Researcher: The target is a histidine kinase from Verrucomicrobiota, possibly a single domain, and the site is a mostly helical surface.

Target sequence: MEKKEAIDQIMSHCRDIASKVTSLHQLSPKLNDPAAHGEIIKALFELTKNVEVVKKQVMKSQKRDESPEM

Starting antibody Fv: VH: QVQLVESGGGLIQPGGSLRLSCAVSGFSSSDTAMTWVRQAPGKGLEWVSVIIFNSIINYADSVVGRFTISRDNSKNTLYLQMNSLRAEDTAVYYCASADERIKGPFYFAYWGQGTLVTVSS VL: DIQMTQSPSTLSASVGDRVTITCRASQSIGNLLAWYQQKPGKAPKLLIYDASKLQSGVPSRFSGSGSGTEFTLTISSLQPDDFATYYCQQSYSGLSATFGQGTKVDIK

In silico complex, binder last:
């Protein structure tokens, strides 16, 4: 597998995770438990933050290949 | 020092388009939730859109399909592309952000001073 | 959709008065509520988050209480700087926000 293809697949999986996080936000209120829901949306925010970290590292790795400094 | 500065407002005819910008300084806009909130003249606050990091986007029902929130991380700038504008979109548009020190659900700790959009024949 | 209803819509008060503003949610939102102050021509300012936690830089005369569906903002001794419109906002939805319609505090 080429690096470019791996990057594309990682970014695709990150989008899928974000889609599932959105779905979890929609489902969590249906628990009818405001305390649990509050903790769940806090956890979902942190999960989304960590997806962003993954995306940033992939983009940083791609930028190193494109550097004109060489 | 945190600062948010909106621009791009103006007078536009119904059906027209505008792009609003929000220049962010003092923090990275991709490290938190960013939002647009609008206020029609003499009216209350209305949430418009949110982008959470670069991953999750949501819109108010009144603007979905017409407005697009986006971000240019290299310029640390948030955008709101507004298409098919209507008279009821007339408002001051604020960008706002969550405070990274407040964990969990987002509360809007930092605000710009707003930019006026007037949609009139 | 979660509706936020404030009362009163307007109140008149004098400097030194204790002022109480109420916000009701159409369903339980736990403690996931914020209060904002807005002066004419200015952006909103966050005062209270998580129903009762004071934002940095906000005077201690402001306090918030409540949980579930009923919330209050209290100003213990009204100052000239406090004449403004106040909004509550739910953050229970996590991906959207709903504001109350506002409460204007005027000089008596």
């Amino acid at each position: 597998m080429e690096k470019k293809e791996a990057i594309d697949q990682i970014m695709s999986h990150c989008r899928d995770i974000a889609s599932k996080v959105t779905s979890l936000h929609q489902l969590s209120p249906k628990l009818n438990d405001p305390a649990a829901h509050g903790e769940i949306i806090k956890a979902l925010f942190e999960l989304t933050k960590n997806v962003e970290v993954v995306k940033k590292q992939v983009m940083k790795s791609q930028k190193r290949d494109e550097s004109p400094e060489m | 020092q945190v600062q948010l500065v909106e621009s791009g407002g103006g007078l536009i005819q119904p059906g027209g388009s505008l792009r609003l910008s929000c220049a962010v300084s003092g923090f990275s806009s991709s490290d938190t939730a960013m939002t647009w909130v609008r206020q029609a003249p003499g009216k209350g606050l209305e949430w418009v859109s949110v982008i959470i990091f670069n991953s999750i986007i949501n819109y108010a029902d009144s603007v979905v399909g017409r407005f697009t929130i986006s971000r240019d991380n290299s310029k640390n700038t948030l955008y709101l592309q507004m298409n098919s504008l209507r008279a009821e979109d007339t408002a001051v548009y604020y960008c706002a952000s969550a405070d990274e020190r407040i964990k969990g659900p987002f509360y809007f700790a930092y605000w710009g001073q707003g930019t006026l959009v007037t949609v009139s024949s | 959709d979660i509706q936020m209803t404030q009362s009163p819509s307007t109140l008149s008060a004098s400097v030194g008065d204790r002022v109480t503003i109420t916000c009701r949610a159409s369903q339980s939102i736990g403690n996931l509520l914020a209060w904002y102050q807005q002066k004419p021509g200015k952006a909103p300012k966050l005062l209270i988050y998580d129903a009762s936690k004071l934002q940095s830089g906000v005077p201690s005369r402001f306090s918030g209480s409540g949980s579930g569906t009923e919330f209050t903002l209290t100003i213990s001794s009204l100052q000239p700087d406090d004449f403004a419109t106040y909004y509550c906002q739910q953050s229970y939805s996590g991906l959207s926000a709903t504001f109350g319609q506002g409460t204007k505090v005027d000089i008596k």

Modeller: Every structure and outcome here is computed, with no measurement behind it. H: and L: mark the antibody's heavy and light chains, target residues have no prefix, and each chain is numbered sequentially. Each variant is compared with the parent sequence, the best design so far, and only edits that improve on it carry forward.

Researcher: What does L:Y92L/L:L95F do? The tyrosine lies against P34 and H37, with a backbone hydrogen bond to H37, and the leucine meets T22 and H25.

Modeller: The modelled interface deteriorates sharply. No reliable pose remains, and the damage cannot be assigned to either edit alone.

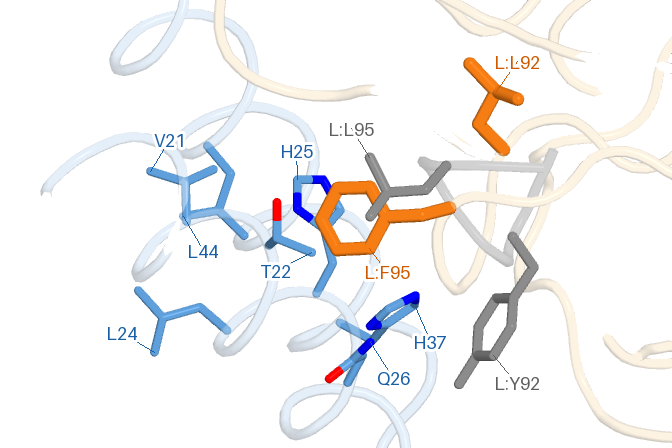
L:Y92L/L:L95F overlaid on the earlier pose near T22, H25 and H37, with old side chains gray, new ones orange and target residues blue. Here and below, any dashes link polar atoms that lie close in one sampled model; the text goes by what most predictions agree on, which may be fewer bonds.

Researcher: And H:P105G/L:Y92Q, changing that tyrosine and a proline that rests on I41 and K42?

Modeller: A large predicted loss, with the antibody's placement uncertain. Glycine may loosen the loop, and glutamine lacks the ring, but their effects are not separated.

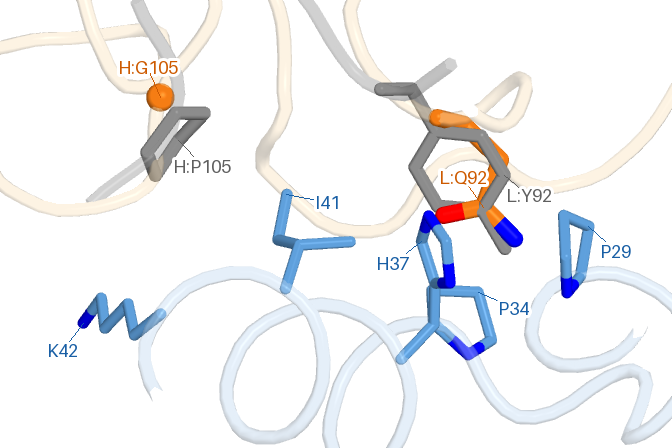
H:P105G/L:Y92Q with P34, H37, I41 and K42.

Researcher: L:S91 only grazes I41. What about L:S91T?

Modeller: It is predicted to be harmless. Threonine also just grazes I41, so its extra methyl seems to add little.

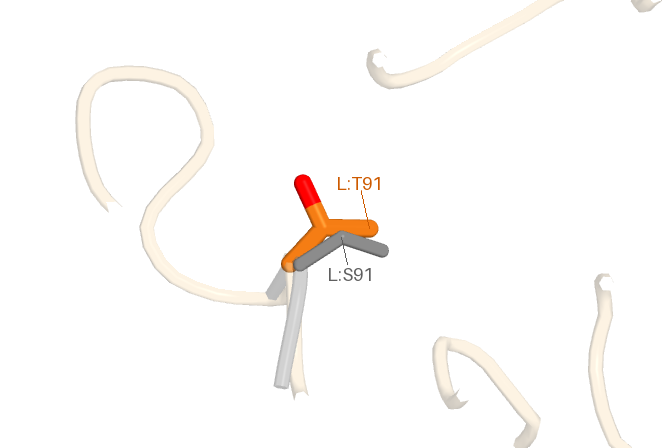
L:S91T, with no target residue near enough to show.

Researcher: H:F53 sits against F45, T48, K49 and E52. How does H:F53Y fare?

Modeller: It ranks about level. Tyrosine gives up F45 while H:F106 picks it up, perhaps an even trade.

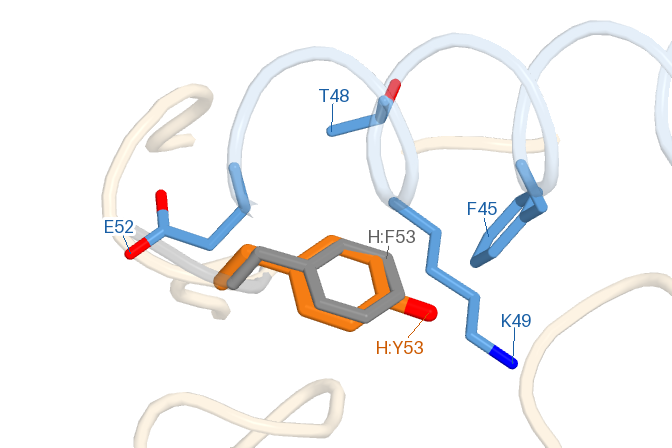
H:F53Y beside F45, T48, K49 and E52.

Researcher: What of H:D31Y/L:G94R? The aspartate forms a salt bridge with K56, and the glycine brushes H25 and I41.

Modeller: The variant is far less likely to bind, by the model, and has no dependable pose. Arginine may crowd the site, or the lost bridge may matter.

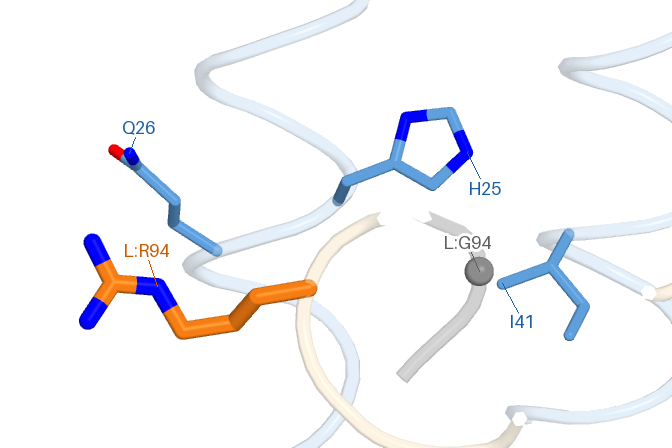
L:G94R overlaid on the earlier pose near H25, Q26 and I41.

Researcher: And L:S93W, where serine hardly reaches H25?

Modeller: The ranking is essentially unchanged. Tryptophan meets P29, L:L32 meets I41, and L:D50 forms a salt bridge with K42. The contacts do not explain why this brings no benefit.

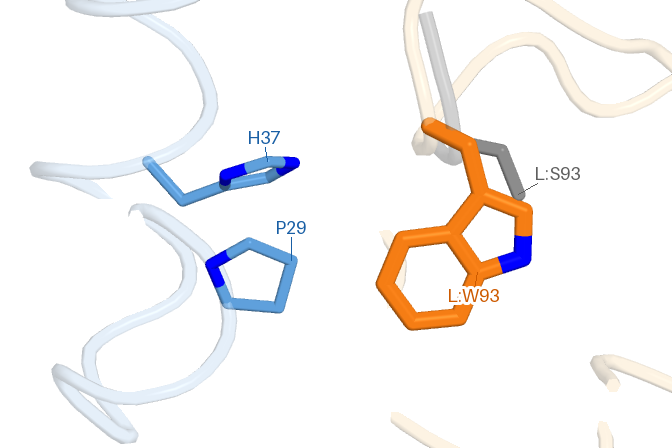
L:S93W with P29 and H37.

Researcher: What if H:F53L replaces the ring lying on F45, T48, K49 and E52?

Modeller: The modelled interface improves, and this becomes the parent sequence. Leucine keeps all but E52. H:K103 now reaches F45 and E46, and H:F106 reaches F45, although polar links to K55 and K56 disappear. A smaller hydrophobic side chain may let CDR-H3 settle against the helix.

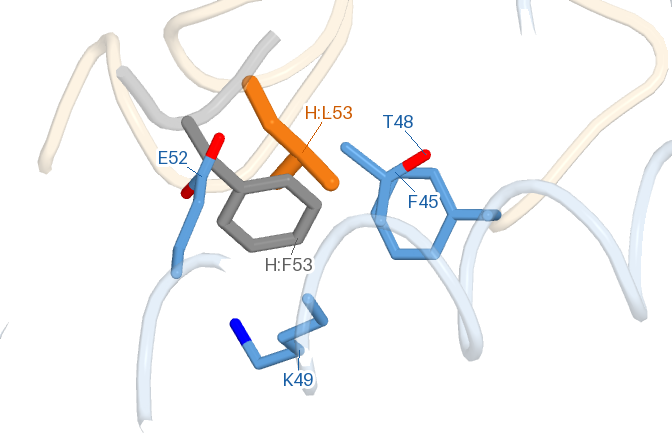
H:F53L among F45, T48, K49 and E52.

Researcher: L:Y92 now also lies on P29 and hydrogen-bonds to its backbone. What does L:Y92N do?

Modeller: It is predicted to be very harmful, leaving no trustworthy pose. This isolates the tyrosine, and asparagine is probably too small to span P29, P34 and H37.

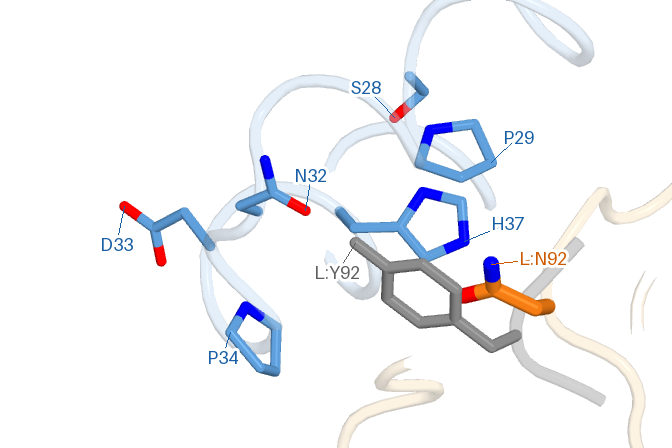
L:Y92N near P29, P34 and H37.

Researcher: Consider H:L53F/H:I56L. The leucine touches F45, T48 and K49, and the isoleucine A18, V21 and T48.

Modeller: It ranks lower. Phenylalanine regains E52, H:L56 keeps only T48, and H:K103 and H:F106 leave F45. Both the restored bulk and the altered branching could contribute.

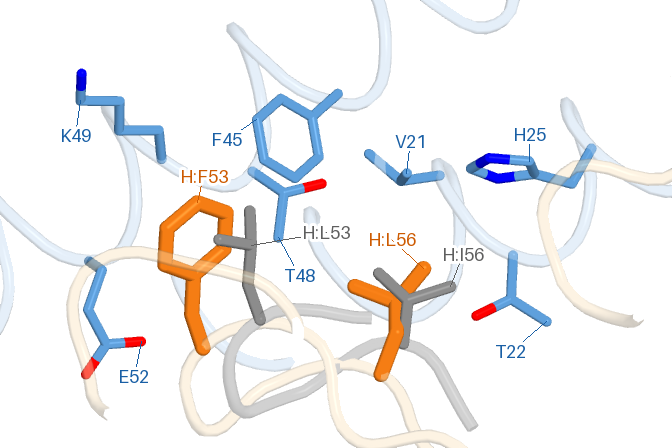
H:L53F/H:I56L with V21, F45, T48 and E52.

Researcher: And H:D31Y alone, now that the aspartate merely skims F45?

Modeller: A predicted loss. Tyrosine finds no stable partner, so it may be left exposed in this pose.

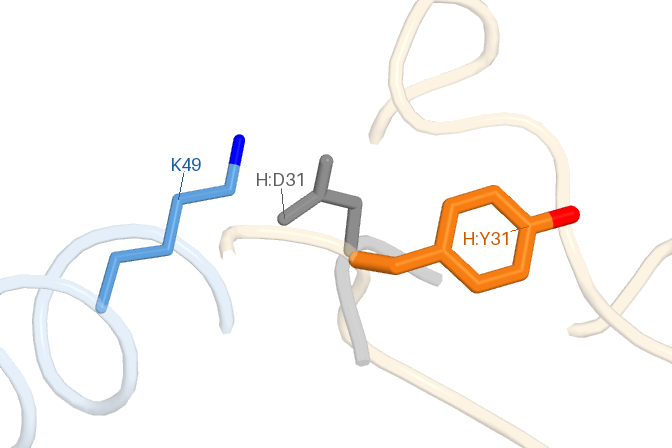
H:D31Y near K49.

Researcher: How about H:D31Y/H:G104V, changing that aspartate and a glycine in faint contact with I41 and K42?

Modeller: This ranks higher, and both edits enter the parent sequence. The pose shifts, with valine against I41 and K42 and tyrosine against K49 and E52. H:S30 hydrogen-bonds to E52, H:L53 trades F45 and K49 for V51, and H:E100 reaches F45. Since tyrosine alone is unfavorable, valine appears to make the difference, perhaps by filling a gap, though it is never tried on its own.

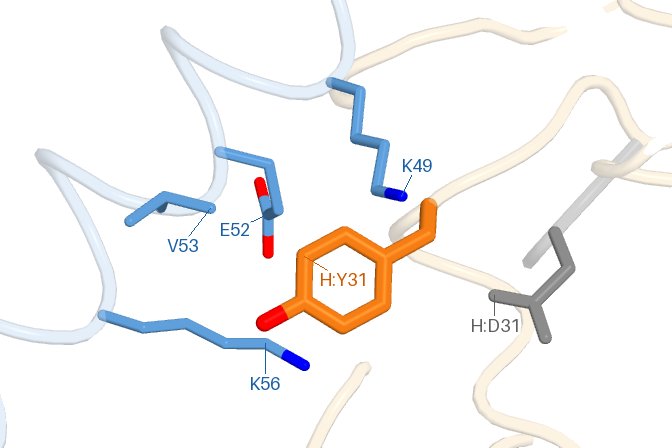
H:D31Y with K49, E52, V53 and K56.

Researcher: H:K103 lies along F45 and forms a salt bridge with E46. What happens with H:K103S?

Modeller: The modelled interface deteriorates greatly. Serine only brushes K42. Lysine probably suits this spot because its hydrocarbon stem covers the ring while its charged tip pairs with the acid.

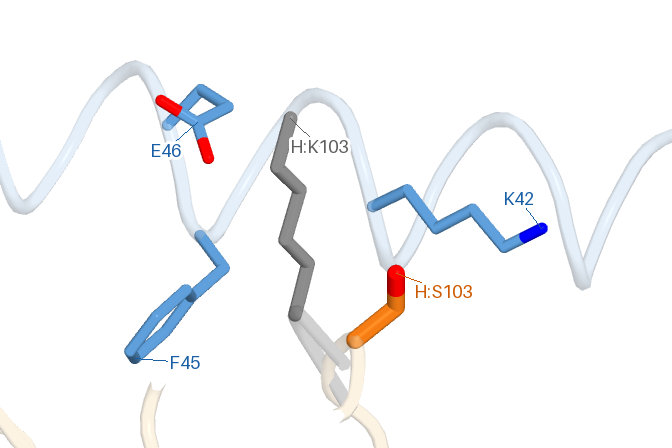
H:K103S beside K42, F45 and E46.

Researcher: And L:Y92E, at the tyrosine covering P29, P34 and H37?

Modeller: By the model, binding becomes much less likely. No clear pose emerges, and a flexible, charged side chain presumably cannot replace a flat ring against prolines.

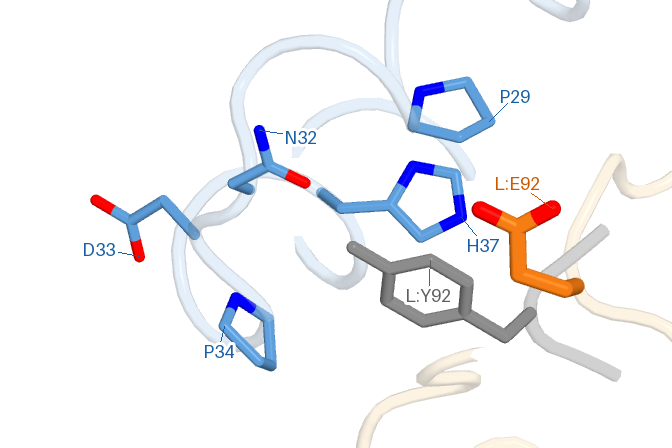
L:Y92E with P29, D33, P34 and H37.

Researcher: What about H:S30L/H:I56T? The serine hydrogen-bonds to E52, and the isoleucine contacts A18, V21 and T22.

Modeller: The pair is predicted to be harmful. Leucine makes no lasting contact, threonine hydrogen-bonds to T22 but leaves A18 and V21, and H:Y31 loses its packing. The new bond may not repay the lost hydrophobic contact, though either edit could be responsible.

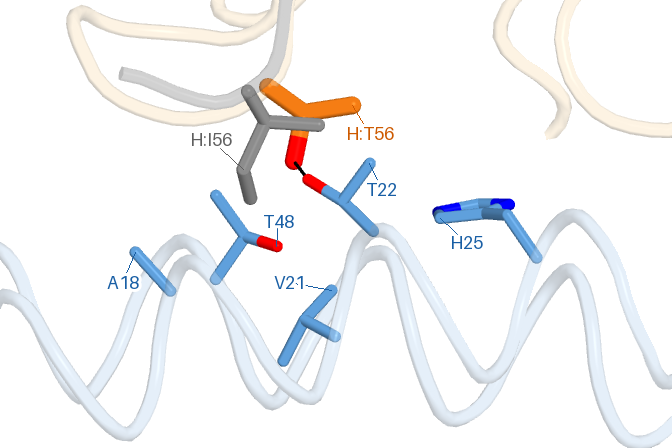
H:I56T near A18, V21 and T22.

Researcher: L:L32 lightly touches H37, G38 and I41. How does L:L32D do?

Modeller: It ranks far lower. Aspartate holds no steady contact, the pose moves, and H:Y31 comes off K49 and E52. A charge is probably costly beside G38 and I41, even where the original contact looks minor.

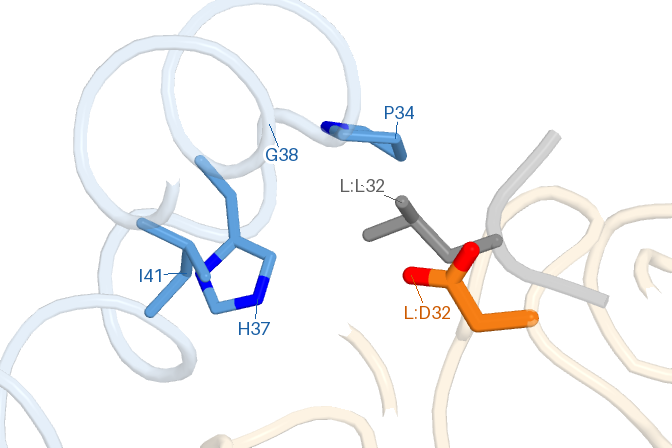
L:L32D with H37, G38 and I41.

Researcher: And H:S30A/L:Y92H, changing the serine bonded to E52 and the tyrosine on P29, P34 and H37?

Modeller: That is a predicted loss. Alanine lets go of E52, while histidine keeps P29 and H37 but loses P34 and the hydrogen bond to P29. Its ring may explain why a pose survives, unlike with the other L:Y92 replacements. Each edit's share of the loss is unknown.

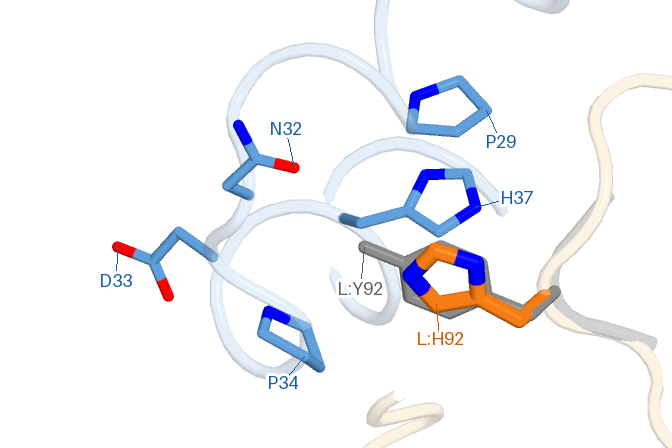
L:Y92H beside P29, P34 and H37.

Researcher: H:N54 currently has no consistent contact. What does H:N54L do?

Modeller: It brings a predicted gain and joins the parent sequence. Leucine nestles among A18, T48, V51 and E52, with a backbone hydrogen bond to E52. H:L53 returns from V51 to F45 and K49, while H:S30 loses E52 and H:Y31 loses K49. The new leucine likely fills a largely nonpolar hollow between helices.

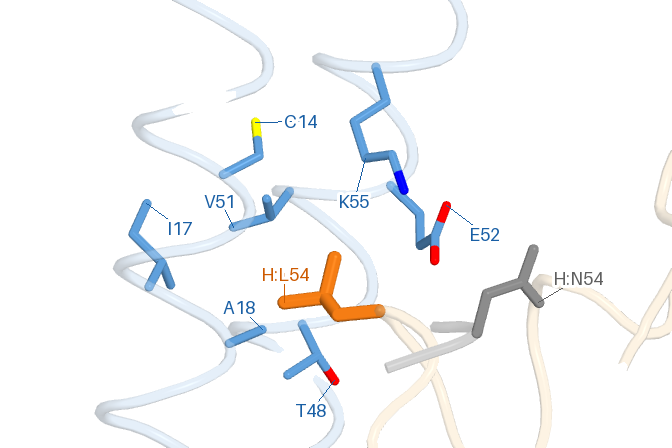
H:N54L near A18, T48, V51 and E52, with the old binder overlaid on the new pose.

Researcher: Which design is best overall?

Modeller: The one carrying H:D31Y/H:F53L/H:N54L/H:G104V. It ranks far higher than the start, and its interface is predicted with confidence.

Its sequence: VH: QVQLVESGGGLIQPGGSLRLSCAVSGFSSSYTAMTWVRQAPGKGLEWVSVIILLSIINYADSVVGRFTISRDNSKNTLYLQMNSLRAEDTAVYYCASADERIKVPFYFAYWGQGTLVTVSS VL: DIQMTQSPSTLSASVGDRVTITCRASQSIGNLLAWYQQKPGKAPKLLIYDASKLQSGVPSRFSGSGSGTEFTLTISSLQPDDFATYYCQQSYSGLSATFGQGTKVDIK

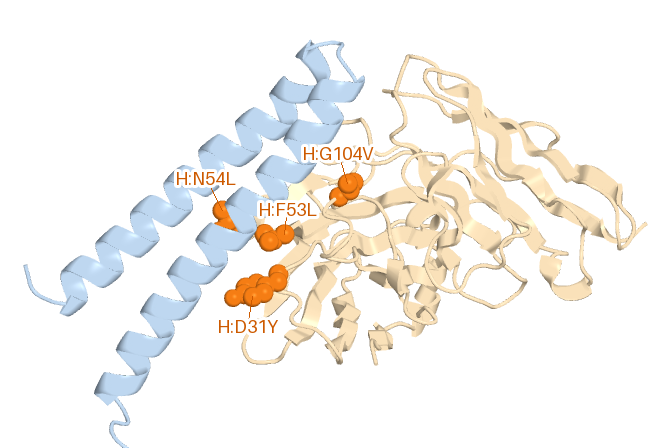
The whole final complex, target pale blue and binder pale orange, with side chains changed from the start as orange spheres.

Researcher: What does this target want from a binder?

Modeller: The predictions favor aliphatic side chains along the helices: H:L53 on F45, T48 and K49, H:L54 by A18 and V51, H:I56 on A18 and V21, and H:V104 on I41 and K42, accompanied by H:Y31 on E52. They also favor a long, positive H:K103 across F45 and E46, and the ring and hydroxyl of L:Y92 at P29, P34 and H37. L:L95 covers T22 and H25, though no variant isolates its role.

They disfavor replacing L:Y92, shortening H:K103 to serine, putting an acid at L:L32, and introducing H:Y31 without H:V104. Extra contacts alone, as with L:S93W, do not guarantee a predicted gain.